The target was a DUF3293 domain-containing protein from Burkholderiaceae; the sequence used may represent one domain of it.

Target sequence: MNHETLAAYMATLYRIHTQPAIDVRIGETNAAVAALLALHRVESAVFVTAFNPFSRRLGDEQNAARQHRLAEYLDGLTLAAIAGAGIDPTGAWPAETSLLALGATSATADDLMREFEQNAVVVIDRKGSVRLLLHPQLRDAPSLG

The starting design was a 92-residue minibinder: HDLDDIYEILDDLQEELEKVLKDLAENGSGSGMEKLESMLVAFRIMQQFLEEQAQNAEDEEDKEQLRKLISHIRDMISLLEEVRKLVREQHQ

Predicted starting complex, target first:
């Protein structure tokens, strides 16, 4: 992964479809998402999509099927989920339907990335800290230097 | 649903709000405005949650406590919207 891929993640707006919506970015500490986690009595959450495994663009039907499987997977773990989307603020890419998995941990995040072939997910802690977590196989790669 | 948990969340939000307002008064930074916006969303999330709790509550004393709390939060939101307006006017 290069500077351009990391820059794309840093520029992405992660929208949680609460009412009102909560928008977060990587590197932020956000009071609204912290309040959301506290209300749900969870210590962490993971924002994840099943779209476009390993950044390979798929058709809409394939992505919808993958997202349906993601929802079923989270339900099997007994994790509540809130709908969301990853949004390119420039409009160059279509929004990626996503789910905020309430209560999911970093270990759950690793499992989700392996199962749904995702290069990264967003992890949120109780204080509203928003950070990028890379797929385990990418964490062993040389640093971006 | 435990009202003590709700008050604890609100206390935390109010403490963070005081820091944000102080920063805006001293520095007028765009970072402080972003934090003010997220605080407004936080209070609106709390309002929605409490409104749902009030709809589902069976005890009239609980409903009344929730209504008073919702009213207080609504007043806070109105105040913060006015602060946001004033800060925006100062930065033009």
């Amino acid at each position: 992964m290069n500077h351009e891929t990391l820059a794309a993640y840093m520029a992405t707006l992660y929208r949680i479809h609460t009412q009102p919506a909560i928008d977060v970015r990587i590197g932020e500490t956000n009071a609204a998402v912290a309040a959301l986690l506290a209300l749900h009595r969870v210590e962490s959450a993971v924002f994840v999509t099943a779209f476009n495994p390993f950044s390979r663009r798929l058709g809409d039907e394939q992505n919808a099927a993958r997202q349906h499987r993601l929802a079923e997977y989270l339900d099997g773990l007994t994790l509540a989920a809130i709908a969301g989307a990853g949004i390119d603020p420039t409009g160059a890419w279509p929004a990626e339907t996503s789910l905020l998995a309430l209560g999911a941990t970093s270990a759950t995040a690793d499992d989700l990335m392996r199962e749904f072939e995702q290069n990264a997910v967003v992890v949120i802690d109780r204080k509203g800290s928003v950070r990028l977590l890379l797929h385990p196989q990418l964490r062993d790669a040389p640093s971006l230097g | 649903h435990d009202l003590d948990d709700i008050y604890e969340i609100l206390d935390d939000l109010q403490e963070e709000l005081e820091k944000v307002l102080k920063d805006l008064a001293e520095n007028g930074s765009g970072s402080g405005m972003e934090k003010l916006e997220s605080m407004l969303v936080a209070f609106r999330i709390m309002q929605q949650f409490l409104e749902e709790q009030a709809q589902n509550a069976e005890d009239e004393e609980d409903k009344e406590q929730l209504r008073k709390l919702i009213s207080h939060i609504r007043d806070m939101i109105s105040l913060l919207e006015e602060v946001r307006k004033l800060v925006r006017e100062q930065h033009q």

The target site centred on a nonpolar helical face made of Ala31, Ala32, Ala35, Ala38 and Leu39. Beside it lay loop residues Thr18 to Ala21, the strand residue Ile22, and Asn30 and Arg41 in flanking loops.

From the binder's first helix, Asp5 formed a salt bridge with target Arg41, and Ile9 rested on Ala38 and Leu39. From its second helix, Val41, Ala42, Arg44, Ile45, Met46 and Phe49 spread across the target's alanines, Leu39, Ile22 and the Pro20 loop.

All structures and binding outcomes here were computed, with no affinity measurements behind them. Each design carried one binder edit and was compared with the template, the best design up to that point.

## Ala42 to Ser

Changing Ala42 to Ser was predicted to be highly deleterious. The alanine, in the second helix, had sat against target Ala31 and Ala32, whereas the serine design could not be placed reliably on the target. A hydroxyl probably suited this close, nonpolar spot poorly, since it would shed water without an obvious hydrogen-bond partner.

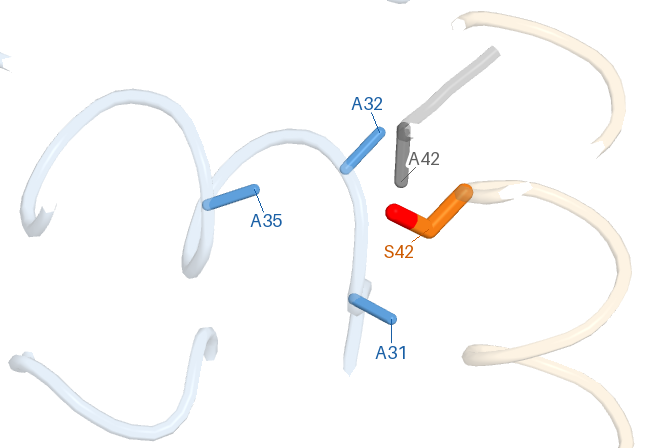
Binder Ala42 to Ser near target Ala31, Ala32 and Ala35, with the old side chain gray, the new one orange and target residues blue. Throughout, dashed lines are the polar contacts of just the one model drawn; only those that persist from model to model count as bonds in the text.

## Ile9 to Tyr

Ile9 to Tyr, in the first helix, was predicted to weaken binding greatly. Tyrosine hydrogen-bonded to the target backbone at Ala31 and Ala35 and lay along Ala34, Ala35 and Ala38, but lost isoleucine's contact with Leu39. The new bonds apparently did not compensate for that nonpolar fit.

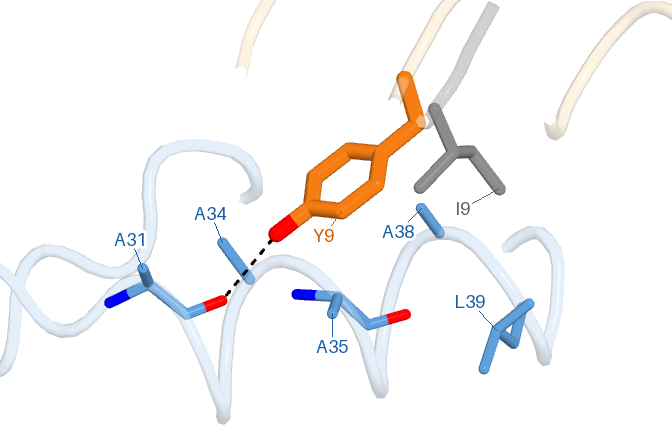
Binder Ile9 to Tyr beside target Ala31, Ala34, Ala35, Ala38 and Leu39.

## Arg44 to Ser

The edit of Arg44 to Ser was predicted to be neutral. Both side chains reached target Pro20 from the second helix, although binder Ile45 lost contact with Thr18. Neither arginine's length nor its charge seemed necessary against the proline ring. The starting design remained the template.

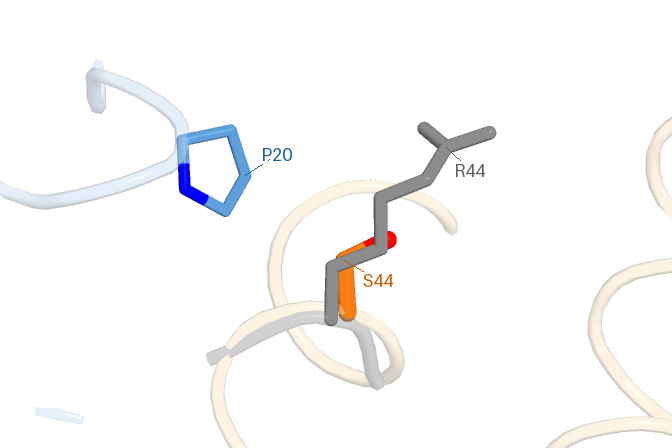
Binder Arg44 to Ser next to target Pro20.

## Ile45 to Trp

With Ile45 changed to Trp, predicted affinity was far lower. Isoleucine had nestled against target Thr18, Pro20 and Ile22, and with tryptophan the binding arrangement became uncertain. The large, rigid indole was probably too bulky for the space between the target's loop and helix.

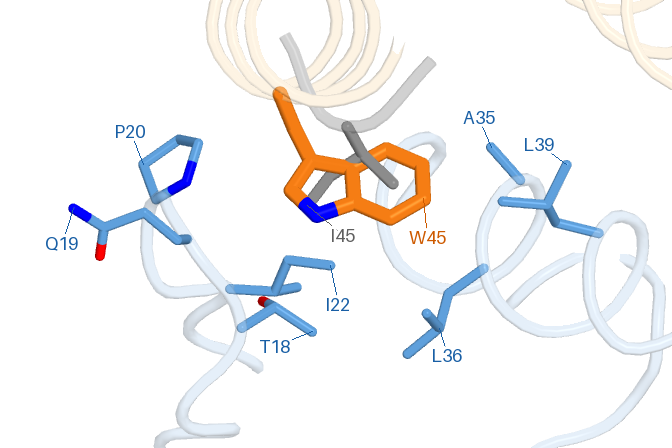
Binder Ile45 to Trp among target Thr18, Pro20, Ile22, Ala35 and Leu39.

## Ile45 to Gln

Ile45 to Gln was predicted to impair binding severely. No dependable model of the complex emerged. Glutamine is much nearer isoleucine in size than tryptophan is, so its polar amide was the likelier problem beside target Pro20 and Ile22. The position appeared sensitive to both bulk and polarity.

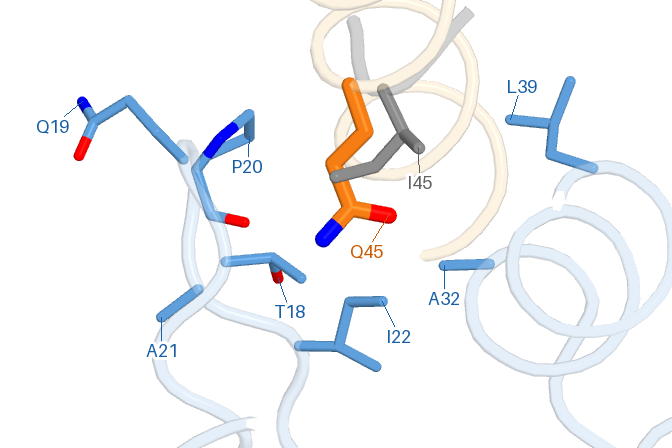
Binder Ile45 to Gln, overlaid on the template's pose, near target Thr18, Pro20, Ile22 and Leu39.

## Asp2 to Ser

Replacing Asp2 with Ser was predicted to be harmless. In the binder's N-terminal loop, either residue only grazed target Arg41, so removing the charge probably cost little. Binder His1 gained a contact with Leu39 without evident benefit, and the edit was not kept.

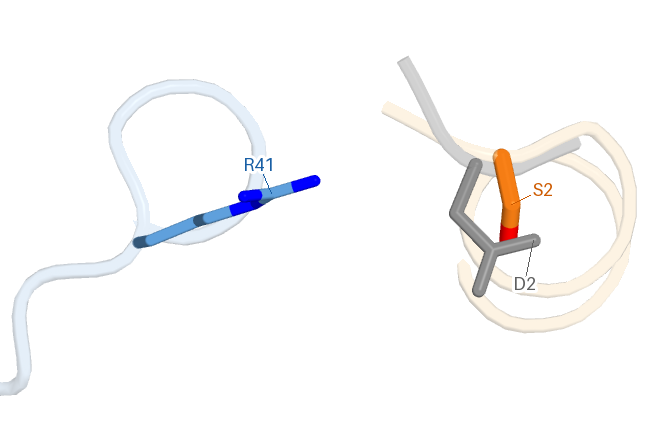
Binder Asp2 to Ser near target Arg41.

## Ala42 to Met

Ala42 to Met was predicted to be very harmful. The fit against target Ala31 and Ala32 gave way to an uncertain placement of the binder. Methionine is nonpolar but long, so together with the serine result this suggested a spot with room for little more than a methyl group.

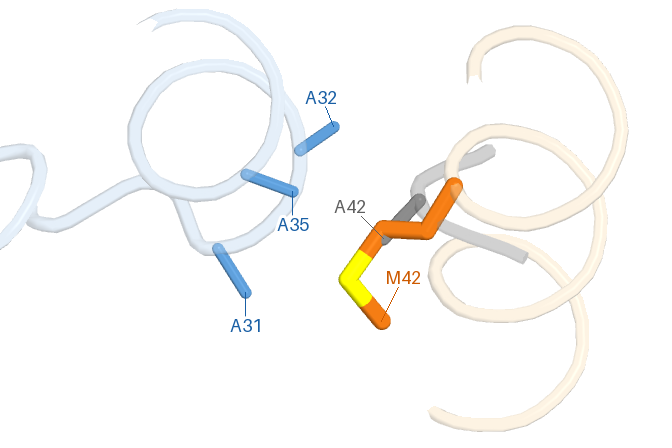
Binder Ala42 to Met facing target Ala31, Ala32 and Ala35.

## Val41 to Thr

Predicted affinity was about the same after Val41 was changed to Thr. Threonine has valine's branched shape and preserved the second helix's contact with target Ala32. A hydroxyl thus seemed better tolerated here than at neighbouring position 42. The template retained valine.

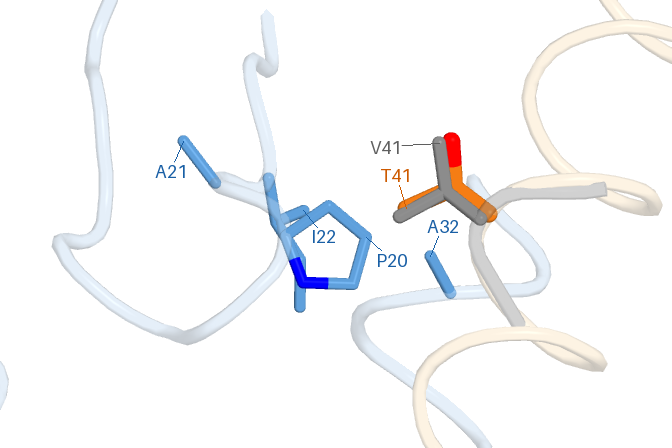
Binder Val41 to Thr with target Pro20, Ala21, Ile22 and Ala32.

## Gln48 to Tyr

Gln48 to Tyr, further along the second helix, was predicted to leave binding essentially unchanged. Glutamine had just brushed target Gln19, while tyrosine lay against Gln19 and Pro20. Extra contact with this probably exposed loop seemed to offer little, and the edit was dropped.

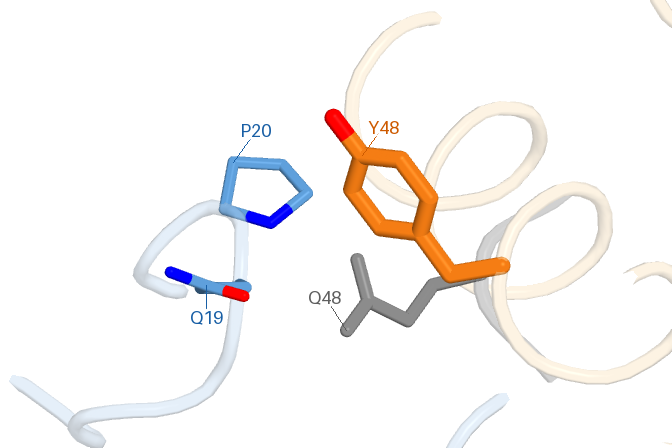
Binder Gln48 to Tyr alongside target Gln19 and Pro20.

## Phe49 to Ser

The Phe49 to Ser edit was predicted to weaken binding. Serine still touched target Leu39 from the second helix, but a small polar side chain covers far less of a leucine than a phenyl ring does. Reduced hydrophobic burial was the likely cost.

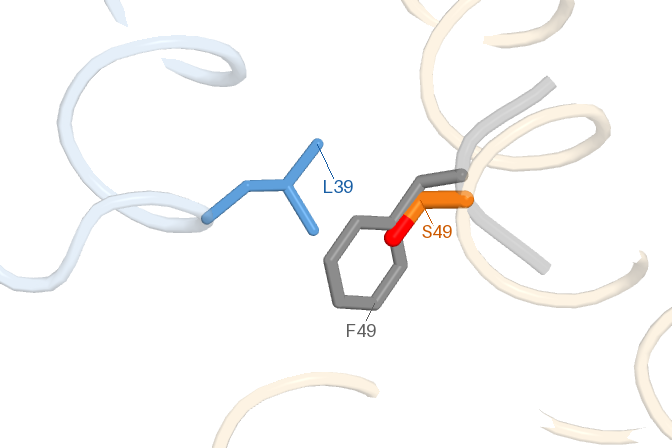
Binder Phe49 to Ser against target Leu39.

## Glu34 to Arg

Changing Glu34 to Arg was predicted to improve binding. The glutamate, in the second helix, had made no lasting contact with the target. Arginine formed a salt bridge with target Glu28, and binder Val41 gained a contact with Pro20. Reversing the charge plausibly turned a mild repulsion into an attraction at the edge of the site. This design became the template.

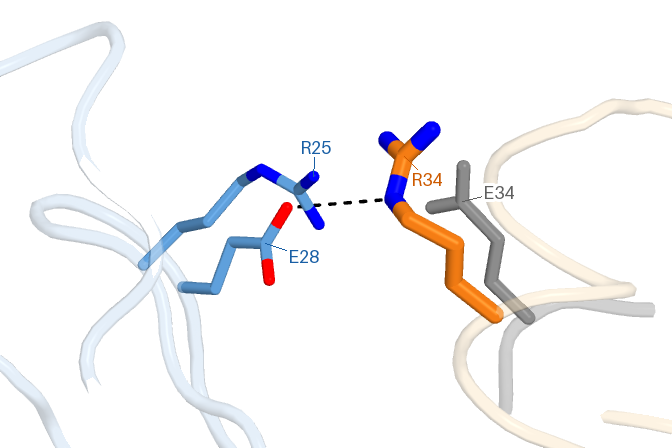
Binder Glu34 to Arg near target Arg25 and Glu28.

## Met39 to Lys

On the Arg34 template, Met39 to Lys was predicted to be strongly deleterious. Both residues only skimmed target Ala31, and binder Val41 lost its contact with Pro20. With so little direct contact the cause was unclear, though a charge here may have disturbed the seating of the second helix.

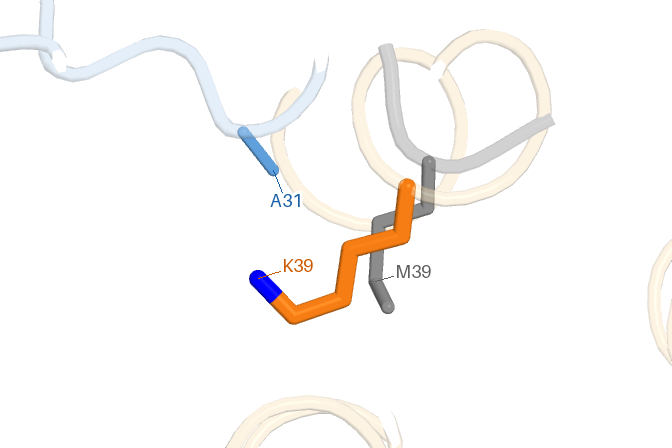
Binder Met39 to Lys near target Ala31.

## Met39 to Leu

Met39 to Leu was predicted to be beneficial. Leucine made the same marginal contact with target Ala31, so the contacts did not account for the gain. A preference for a nonpolar side chain that steadies the binder's own packing would fit both the leucine and lysine results. The new template carried Arg34 and Leu39.

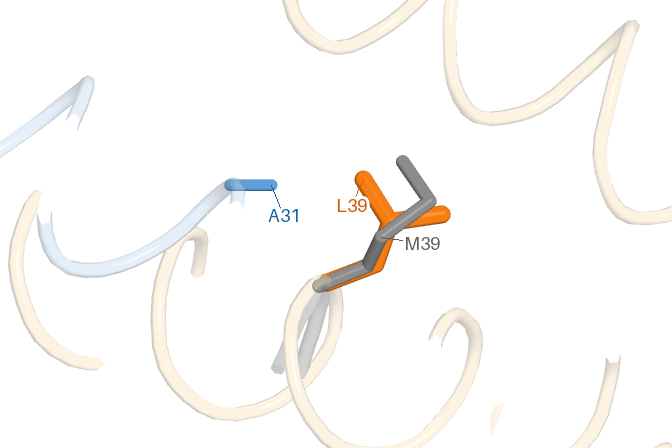
Binder Met39 to Leu near target Ala31.

## Ile9 to Glu

With Ile9 changed to Glu, predicted affinity was lower. Glutamate touched target Ala35 and Ala38 but, like tyrosine, missed Leu39, and it brought a charge onto a nonpolar face. A new backbone hydrogen bond between binder Asp2 and target Arg41 apparently did not offset this.

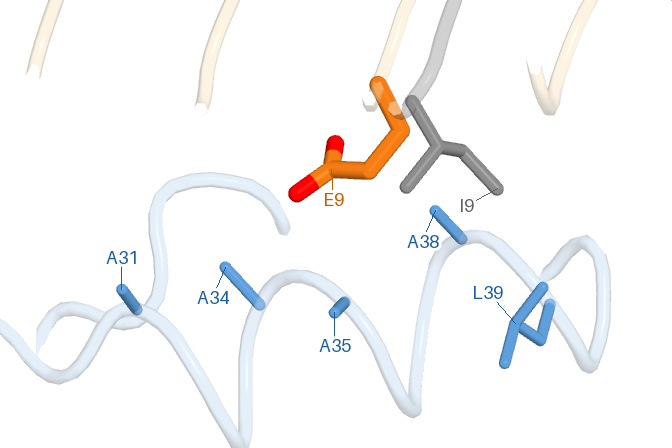
Binder Ile9 to Glu beside target Ala35, Ala38 and Leu39.

## Ile45 to Leu

Ile45 to Leu was predicted to be neutral. In this template isoleucine contacted target Ile22, and leucine reached both Ile22 and Pro20. Unlike tryptophan and glutamine, leucine preserved both size and aliphatic character, which probably explained its tolerance. Isoleucine stayed in the template.

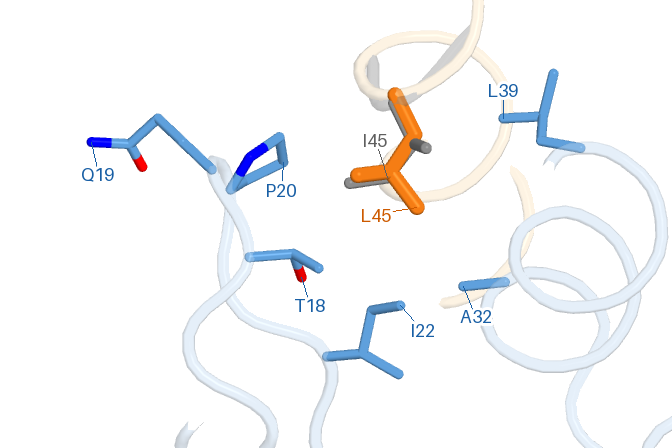
Binder Ile45 to Leu among target Thr18, Pro20, Ile22 and Leu39.

## Asp23 to Lys

The first-helix edit Asp23 to Lys was predicted to be harmless. Neither residue engaged the target consistently, so the charge here seemed unimportant. Binder Lys35 gained a hydrogen bond to the backbone of target Thr29, but the edit was not adopted.

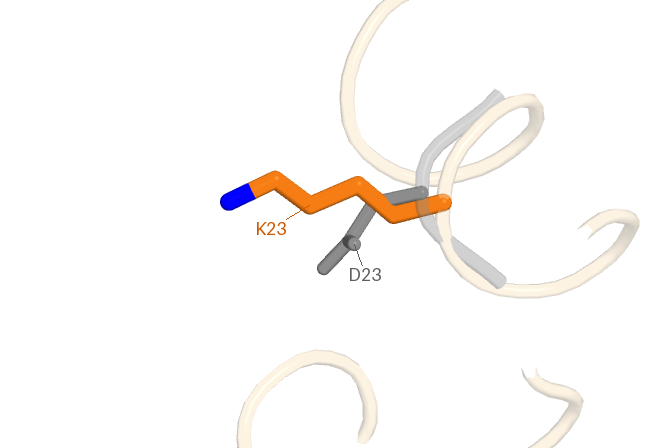
Binder Asp23 to Lys, with no target residue near enough to be drawn.

## Ile9 to Ser

Ile9 to Ser was predicted to impair binding. Serine scarcely reached target Ala35 and Ala38 and lost Leu39. Elsewhere, binder Asp2 formed a salt bridge with target Arg41, and binder Ser38 hydrogen-bonded to the backbone of Ala31 and Ala32. As with tyrosine and glutamate, new polar contacts seemed a poor substitute for isoleucine's packing.

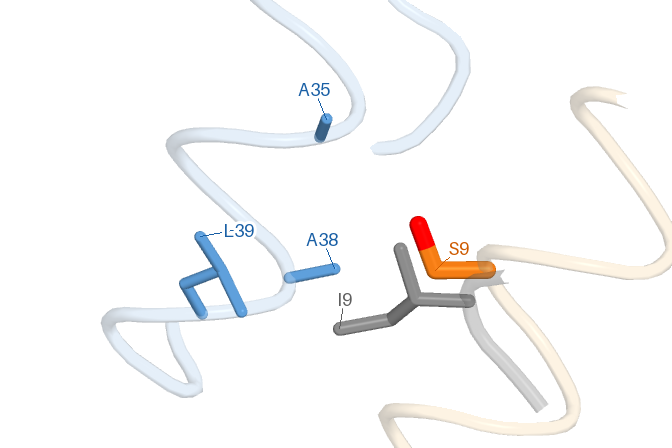
Binder Ile9 to Ser facing target Ala35, Ala38 and Leu39.

## Ile6 to Asn

Predicted affinity changed little when Ile6 became Asn. This first-helix position had only glancing contact with target Leu39 before and after, which probably explained why polarity was tolerated. Binder Asp2 gained a salt bridge with target Arg41 and Phe49 reached His40, but the template was unchanged.

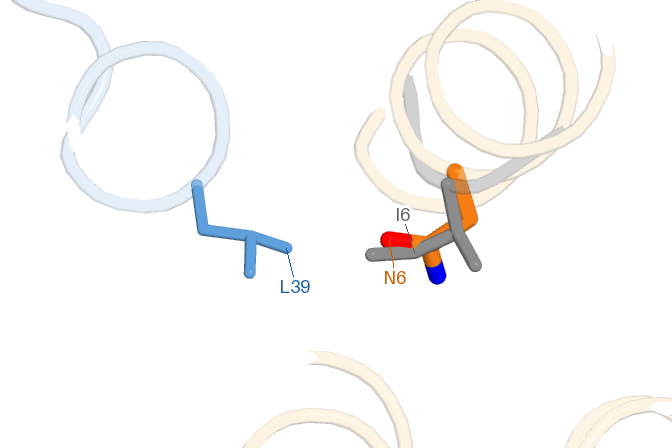
Binder Ile6 to Asn near target Leu39.

## The final design

The best design combined Glu34 to Arg with Met39 to Leu, and its predicted affinity was far higher than that of the starting design.

Final sequence: HDLDDIYEILDDLQEELEKVLKDLAENGSGSGMRKLESLLVAFRIMQQFLEEQAQNAEDEEDKEQLRKLISHIRDMISLLEEVRKLVREQHQ

Its interface was modelled with confidence and retained the original nonpolar core. Binder His1 hydrogen-bonded to target Arg41 alongside the Asp5 salt bridge, and Gln48 lay against Gln19. The Arg34 salt bridge to Glu28 was not among the final contacts, so its persistence was uncertain.

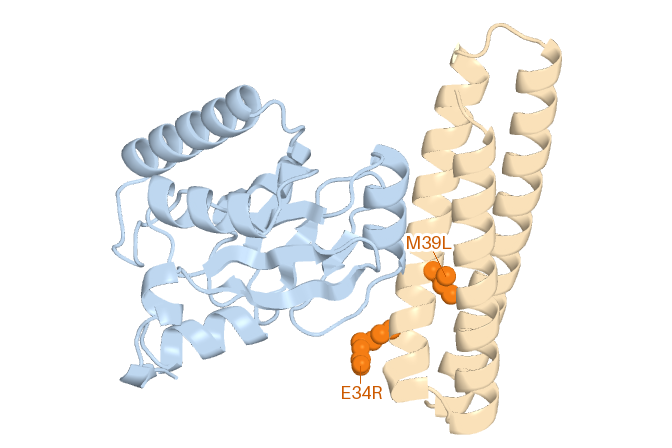
The final complex, with the target pale blue, the binder pale orange and side chains that differ from the start as orange spheres.

## What the target wants from a binder

The predictions favored closely sized nonpolar side chains on the binder: isoleucine at position 9 against target Ala38 and Leu39, alanine at 42 against Ala32, isoleucine or leucine at 45 against Ile22, and phenylalanine at 49 against Leu39. Binder Met46 and Asp5 also held contacts with target Leu39 and Arg41, respectively, but were never edited. Around this core, the predictions favored arginine at binder position 34, near target Glu28, and leucine at 39.

Binder positions 2, 6, 23, 41, 44 and 48 each tolerated the substitution tried, with no predicted gain. The predictions argued against extra bulk at 42 or 45, polar replacements at 9, 42, 45 or 49, and lysine at 39. Added hydrogen bonds and salt bridges did not make up for lost nonpolar packing on the target's Leu39.